Mutating a minibinder against a YhcH/YjgK/YiaL family protein

The target is a YhcH/YjgK/YiaL family protein from an unclassified Helicobacter.

Target sequence: MALIGNIDKISDMFIKNDALKILYDYLLEATQKDSRIYNRILSLDCGDNRMEMKYNLGFDMVAIEQSYRLGGESRFESHKKYVDFQLLVNAKECMEVGDSKNFKVISEYDNSKDVVFYEKINDVSKIFLTPKTLLVLFPYDIHAGGFFIDKNIDIVYKSVVKVPYPLLQFRF

Starting binder: GITMNFKGIKIELDLPSGEDEKKLEELVDKALLKRLKNPSMSVAEAFLESREEFENFLEEIGSPDLEKFKKFMEKLKKQ

Here is the predicted structure of the unmutated complex.
Amino acid sequence: MALIGNIDKISDMFIKNDALKILYDYLLEATQKDSRIYNRILSLDCGDNRMEMKYNLGFDMVAIEQSYRLGGESRFESHKKYVDFQLLVNAKECMEVGDSKNFKVISEYDNSKDVVFYEKINDVSKIFLTPKTLLVLFPYDIHAGGFFIDKNIDIVYKSVVKVPYPLLQFRF
Amino acid sequence: GITMNFKGIKIELDLPSGEDEKKLEELVDKALLKRLKNPSMSVAEAFLESREEFENFLEEIGSPDLEKFKKFMEKLKKQ
């Protein structure tokens, strides 16, 4: 079950701990116009190839700050060890998300990359990400990114934080 | 650590302490901020212009990654 919403509302869904404080302080700064993190993400200049920087946040959390062009090749994937906290910082992106029961595996789990790849299907949810929108993808959330919302906006700036699944306990 | 992937040219730097990692992050931020003041400067150019600062820091802390970093900079220069 994927979650989509603003950072504060998603933060309220989980039991607080030191790791999550670091995570949400990072995410809030990344959305703060002219902050150090916001500006360094916007400084990434992709061409035909993705730009990315990985930063350790502690507690085995890694922030992957990225810029890339929309409309390229996209694959459906899922993860087993980490939950994706995908934050759009600038531009707009469509993500596609589906249930694992509907997909066929085309590439078995790669432990070194924490990834499974799936064949494409059309019966999926389309999630439109805009700046400050946070998408949380759990291990059973099969997803693909890089799709246009507005063809005039072809480069996105985002951060994907990989969060160890055991750090996340729903408050409810 | 900090991992950089500049259009397929990759490096991972693991430093001995969290304080050293924060200092490296500050150097990365300083380099990238040059691009905000000069948008025609690429990320590779920003790092190449800042090369001496990175190498001096890695040398000061005795990082085993200094030679790996020099090779990474040479790859960036050839782009």
């Amino acid at each position: 079950m994927a979650l989509i919403g603003n950072i504060d509302k998603i933060s309220d869904m989980f039991i607080k701990n030191d790791a999550l404080k670091i995570l949400y302080d990072y995410l809030l700064e990344a959305t703060q116009k002219d902050s150090r993190i916001y500006n360094r993400i916007l400084s990434l200049d992709c061409g035909d190839n993705r730009m990315e920087m990985k930063y350790n946040l502690g507690f085995d959390m890694v922030a992957i700050e990225q810029s890339y062009r929309l409309g390229g090749e996209s694959r459906f994937e899922s993860h087993k060890k980490y939950v994706d906290f995908q934050l759009l910082v600038n531009a707009k992106e469509c993500m596609e998300v589906g249930d694992s029961k509907n997909f066929k595996v085309i590439s078995e789990y790669d432990n070194s990359k924490d990834v499974v790849f799936y064949e494409k299907i059309n019966d999926v949810s389309k999630i439109f990400l805009t700046p400050k929108t946070l998408l949380v993808l759990f291990p059973y959330d099969i997803h693909a990114g890089g799709f246009f919302i507005d063809k005039n906006i072809d480069i996105v700036y985002k951060s994907v934080v990989k969060v160890p699944y055991p750090l996340l306990q729903f408050r409810f | 650590g900090i991992t950089m992937n500049f259009k397929g040219i990759k490096i991972e730097l693991d430093l001995p302490s969290g304080e050293d990692e924060k200092k490296l992050e500050e150097l990365v931020d300083k380099a990238l901020l040059k691009r905000l003041k000069n948008p025609s400067m690429s990320v590779a150019e920003a790092f190449l212009e800042s090369r001496e600062e990175f190498e001096n820091f890695l040398e000061e802390i005795g990082s085993p990654d200094l030679e790996k970093f020099k090779k990474f900079m040479e790859k960036l220069k050839k782009q």

All structures and binding effects described here are computed, and none has been measured.

What does F6I do in the binder's first strand, where Phe6 rests against the target's Met51 and Met53? It is predicted to strengthen binding, and this design becomes the template for further mutations. Ile6 keeps only the Met51 contact, while binder Gly1 and Glu21 gain hydrogen bonds to target Asn56. Beta-branched isoleucine may suit this strand, which pairs with a target strand.

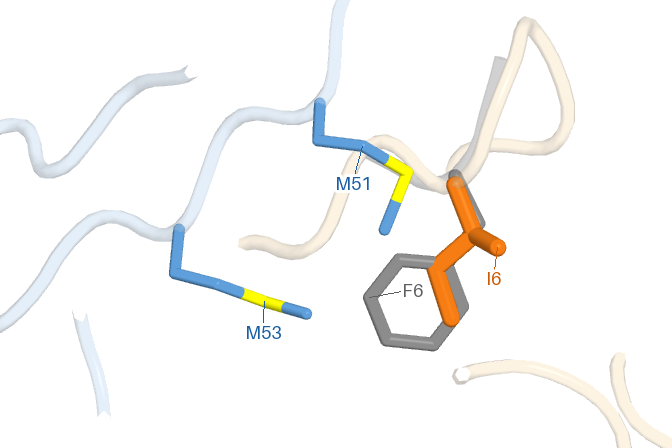
F6I beside target Met51 and Met53, with the old side chain gray, the new one orange and target residues blue. In every panel, a dashed line is a polar contact in that particular model; a bond that most other predictions lack is treated as absent in the text.

What about E21D with V43T, given that Glu21 bonds to target Asn56 and Val43 touches target Asp45 and Met51? The pair ranks about level with the template, which stays. The shorter Asp21 hardly reaches Asn56, while Thr43 adds a hydrogen bond to Asp45, so a loss and a gain may cancel.

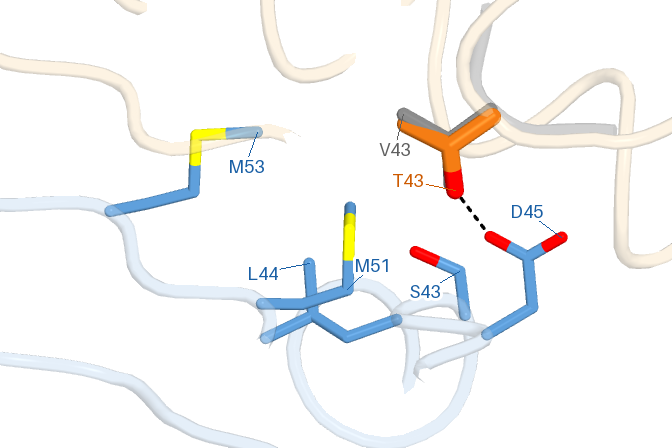
V43T with target Asp45, Met51 and their neighbors.

How does the first helix take E25I, V28E, L32V and L36A? Glu25 forms salt bridges with target Arg36 and Arg40, Val28 touches target Tyr55, Leu32 grazes the surface, and Leu36 meets target Asn39. The variant scores far below the template and cannot be placed reliably on the target. Losing the salt bridges is one plausible cause, though no mutation is isolated.

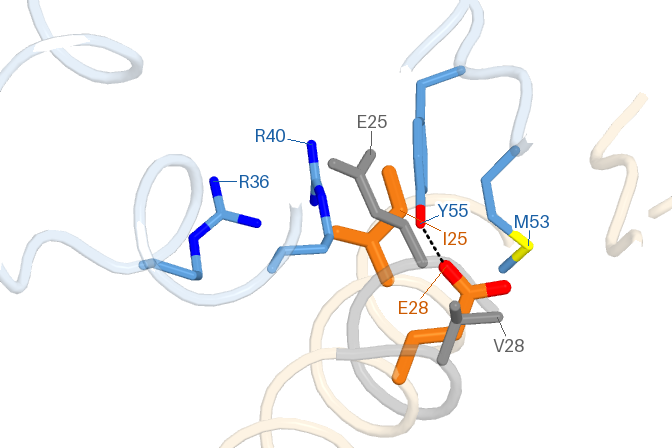
E25I and V28E with target Arg36, Arg40, Met53 and Tyr55.

What follows from E21Y and M73I, which replace a partner of target Asn56 and a third-helix residue with no lasting target contact? The design ranks far higher and becomes the template. Tyr21 lies against Asn56 and hydrogen-bonds to its backbone, although binder Gly1 loses its own bond there. The ring's broad surface probably helps, but M73I may contribute too.

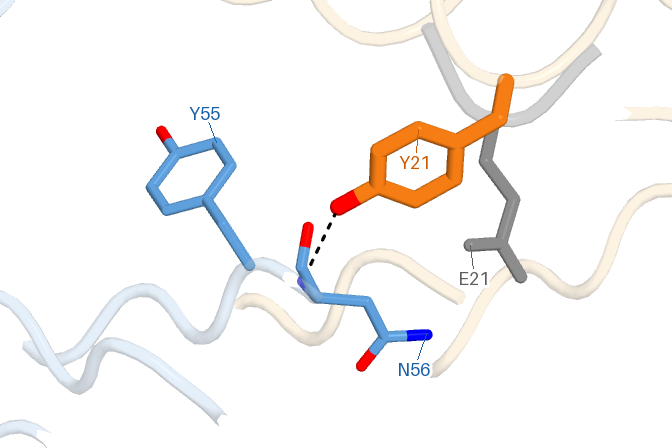
E21Y with target Tyr55 and Asn56.

How do D14N and L36R fare, when Asp14 sits in a loop off the interface and Leu36 touches target Asn39? They score below the template. Binder Arg36 still touches Asn39 and the Leu32 backbone gains a bond to target Ser43, but binder Lys7 loses its backbone bond with target Arg50. That loss may matter, and either mutation could cause it.

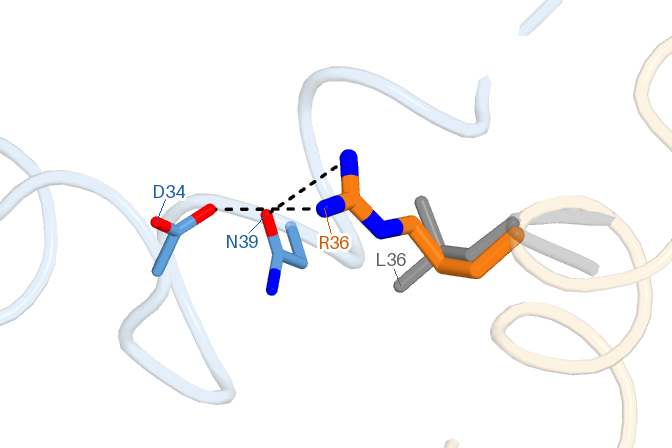
L36R with target Asp34 and Asn39.

What does L32N do alone, when Leu32 only brushes target Arg40, Ser43 and Tyr55? It is predicted to weaken binding greatly, and no dependable complex emerges. Such light contacts do not explain this. Leucine may support the helix or shield the interface from water in a way that polar asparagine cannot.

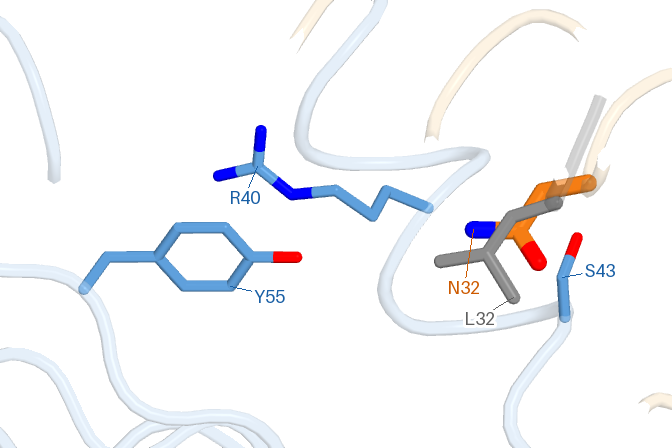
L32N with target Arg40, Ser43 and Tyr55.

What happens in a round combining I2V, G8S, R35Q and V43K? Ile2 touches target Tyr55, Gly8 skims target Arg50, Arg35 forms a salt bridge with target Asp45, and Val43 meets that aspartate and target Met51. The variant ranks far lower, with its placement uncertain. Putting a long, charged lysine in valine's spot may be costly, as may losing the salt bridge.

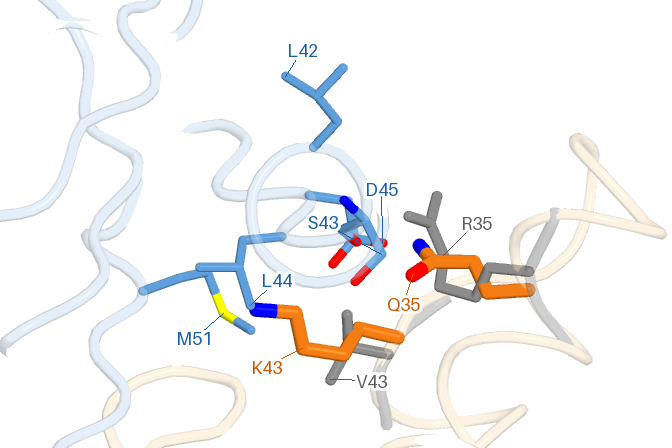
V43K and R35Q, overlaid on the template's pose, near target Ser43, Asp45 and Met51.

And G1Q, I6Q, K7V and K68D? Gly1 grazes the target strand, Ile6 touches target Met51, and Lys68 has no steady partner. Lys7 lies along target Cys46, Asn49 and Met51 and bonds to the backbones of Asp45 and Arg50. The set scores far below the template. Gln6 keeps Met51 and bonds to the Asp45 backbone, but Val7 retains almost none of lysine's contacts, and binder Val43 loses its bond to Asp45. Losing lysine's reach is a likely contributor.

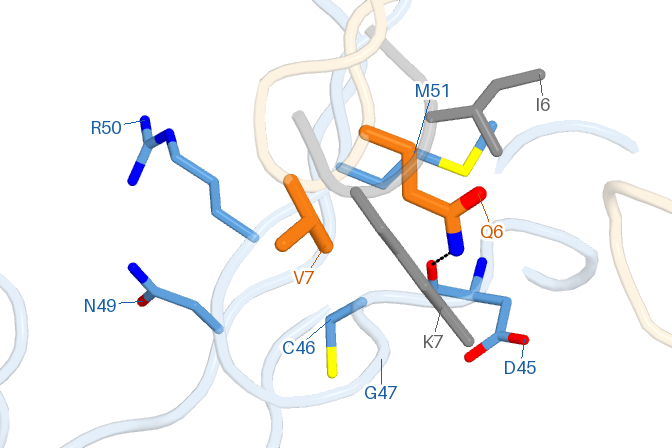
K7V and I6Q with target Asp45, Cys46, Asn49, Arg50 and Met51.

What comes of I11V and D14N, in the second strand and a loop, where neither residue steadily touches the target? The design ranks lower. Binder Gly1 gains a backbone bond with target Asn56, but Lys7 again loses its bond with target Arg50. Both rounds containing D14N share that loss, which suggests an indirect effect without proving one.

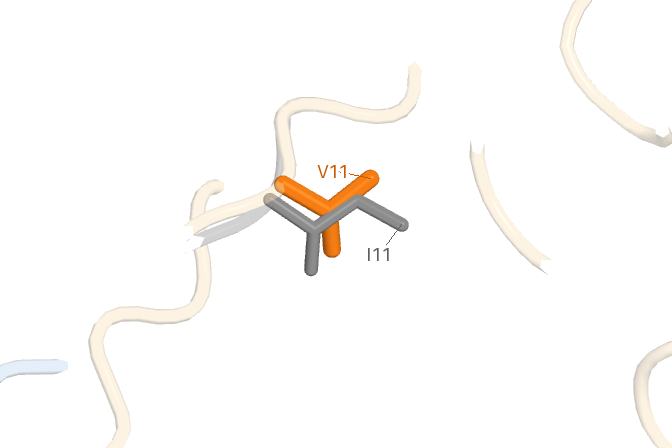
I11V, with no target residue close enough to draw.

Where do L15M, L36R, S50H and R51Q lead, when only Leu36 has a steady target contact, with Asn39? Together they are predicted to strengthen binding, and all enter the template. Binder Arg36 now hydrogen-bonds to Asn39 and reaches target Leu42 and Ser43, and binder Arg35 also settles against Ser43. This wider contact may explain the gain, but L36R ranks lower when paired with D14N, so the accompanying mutations evidently matter.

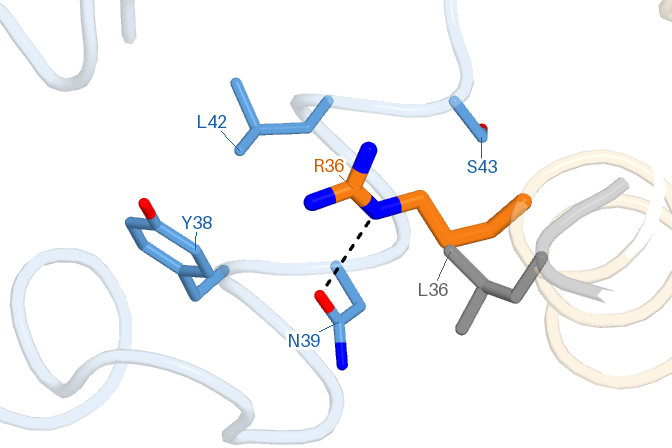
L36R with target Tyr38, Asn39, Leu42 and Ser43.

What is the effect of V43F, where valine touches target Asp45 and Met51 and bonds to Asp45 through its backbone? It scores far below the template. Phe43 touches both residues but loses the hydrogen bond, and binder Leu32 and Arg35 shift their contacts, the latter regaining a salt bridge with Asp45. Since threonine seems tolerated here, the ring is probably too bulky.

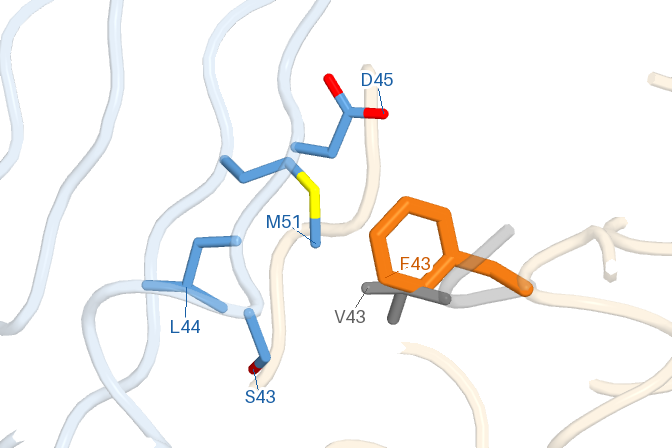
V43F with target Ser43, Leu44, Asp45 and Met51.

How about T3E, I6L, E25N and S42G? Thr3 pairs with target Lys54, Ile6 meets target Met51, Glu25 bridges to target Arg36 and Arg40, and Ser42 lies just within reach of target Asp45. The variant ranks far lower and has no trustworthy bound arrangement. As with E25I, a negative charge facing the arginines disappears, a plausible but unisolated cause.

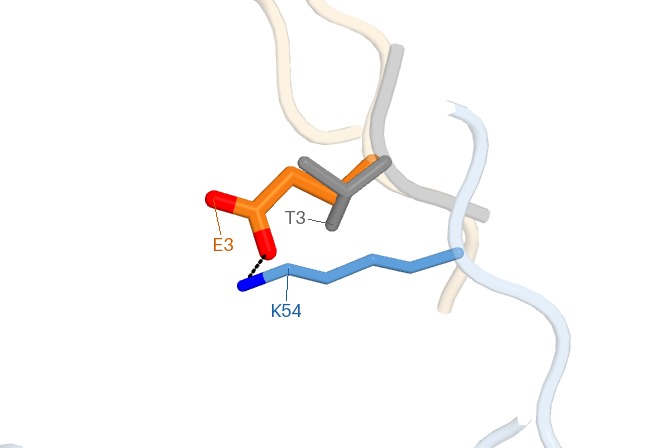
T3E with target Lys54.

What if Y21W joins S42L, replacing the tyrosine bonded to target Asn56 and the serine near target Asp45? Binding is predicted to weaken sharply, leaving the binder's position unclear. Tryptophan is larger and lacks tyrosine's hydroxyl, which may matter, though the loop mutation could equally be responsible.

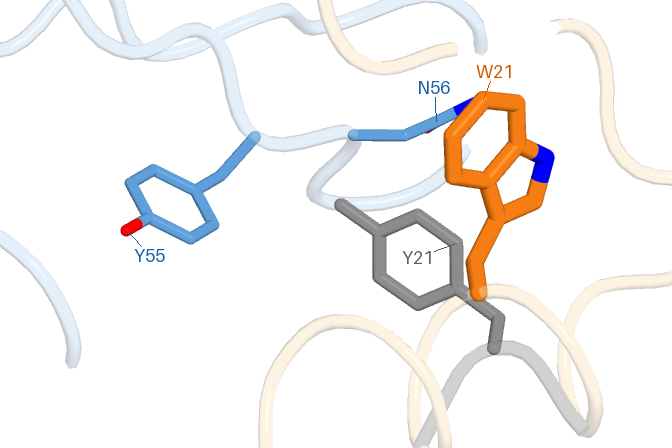
Y21W with target Tyr55 and Asn56.

What do I6K and R36E bring, where Ile6 touches target Met51 and binder Arg36 engages target Asn39, Leu42 and Ser43? They score far below the template, with no reliable geometry to inspect. A charge beside nonpolar methionine may be unfavorable, and glutamate may lack arginine's reach.

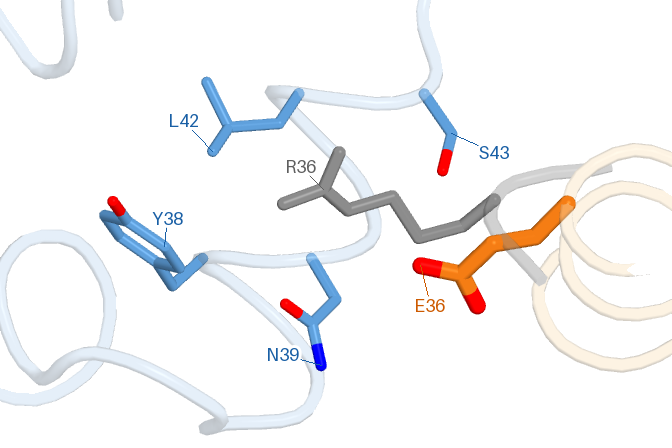
R36E with target Tyr38, Asn39, Leu42 and Ser43.

How does the binder respond to I2W, K7R, L33Q and S42H? Ile2 touches target Tyr55, Lys7 holds the target loop around Cys46, Leu33 meets target Asn39 and Arg40, and Ser42 brushes target Asp45. The variant ranks far lower, and its contacts cannot be assigned with confidence. Added bulk or the loss of leucine's nonpolar surface could be responsible.

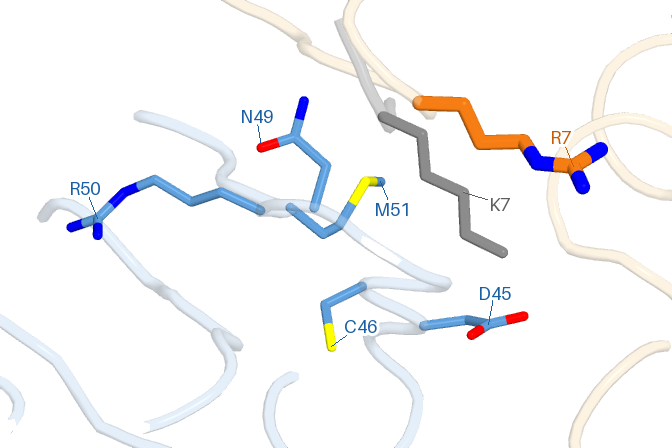
K7R with target Asp45, Cys46, Asn49, Arg50 and Met51.

The best design comes from the tenth round and carries F6I, L15M, E21Y, L36R, S50H, R51Q and M73I. It ranks far higher than the start, and its interface is predicted with confidence.

Final binder: GITMNIKGIKIELDMPSGEDYKKLEELVDKALLKRRKNPSMSVAEAFLEHQEEFENFLEEIGSPDLEKFKKFIEKLKKQ

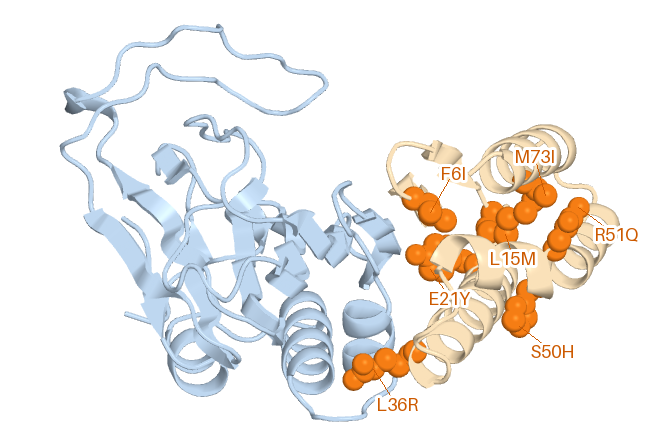
The final complex, with the target pale blue, the binder pale orange and mutated side chains as orange spheres.

The predictions favor a binder strand whose Thr3 and Asn5 pair with the backbone of target Lys54 and Glu52, while nonpolar Ile2, Met4 and Ile6 cover target Tyr55, Met53 and Met51. At the target loop around Asp45, they favor the binder's long Lys7 and a compact side chain at position 43.

Along the binder's first helix, they favor Tyr21 against target Asn56, acidic Glu25 and Asp29 facing target Arg36 and Arg40, and leucines at 32 and 33. Arginines at binder positions 35 and 36 lie along target Asn39, Ser43 and Asp45, though the benefit at 36 depends on context. The clearest things to avoid are asparagine at 32 and a bulky ring at 43, each tested alone. Combined mutations also argue, less directly, against polar residues at 6, replacing Lys7, and removing the charge of Glu25 or Asp14.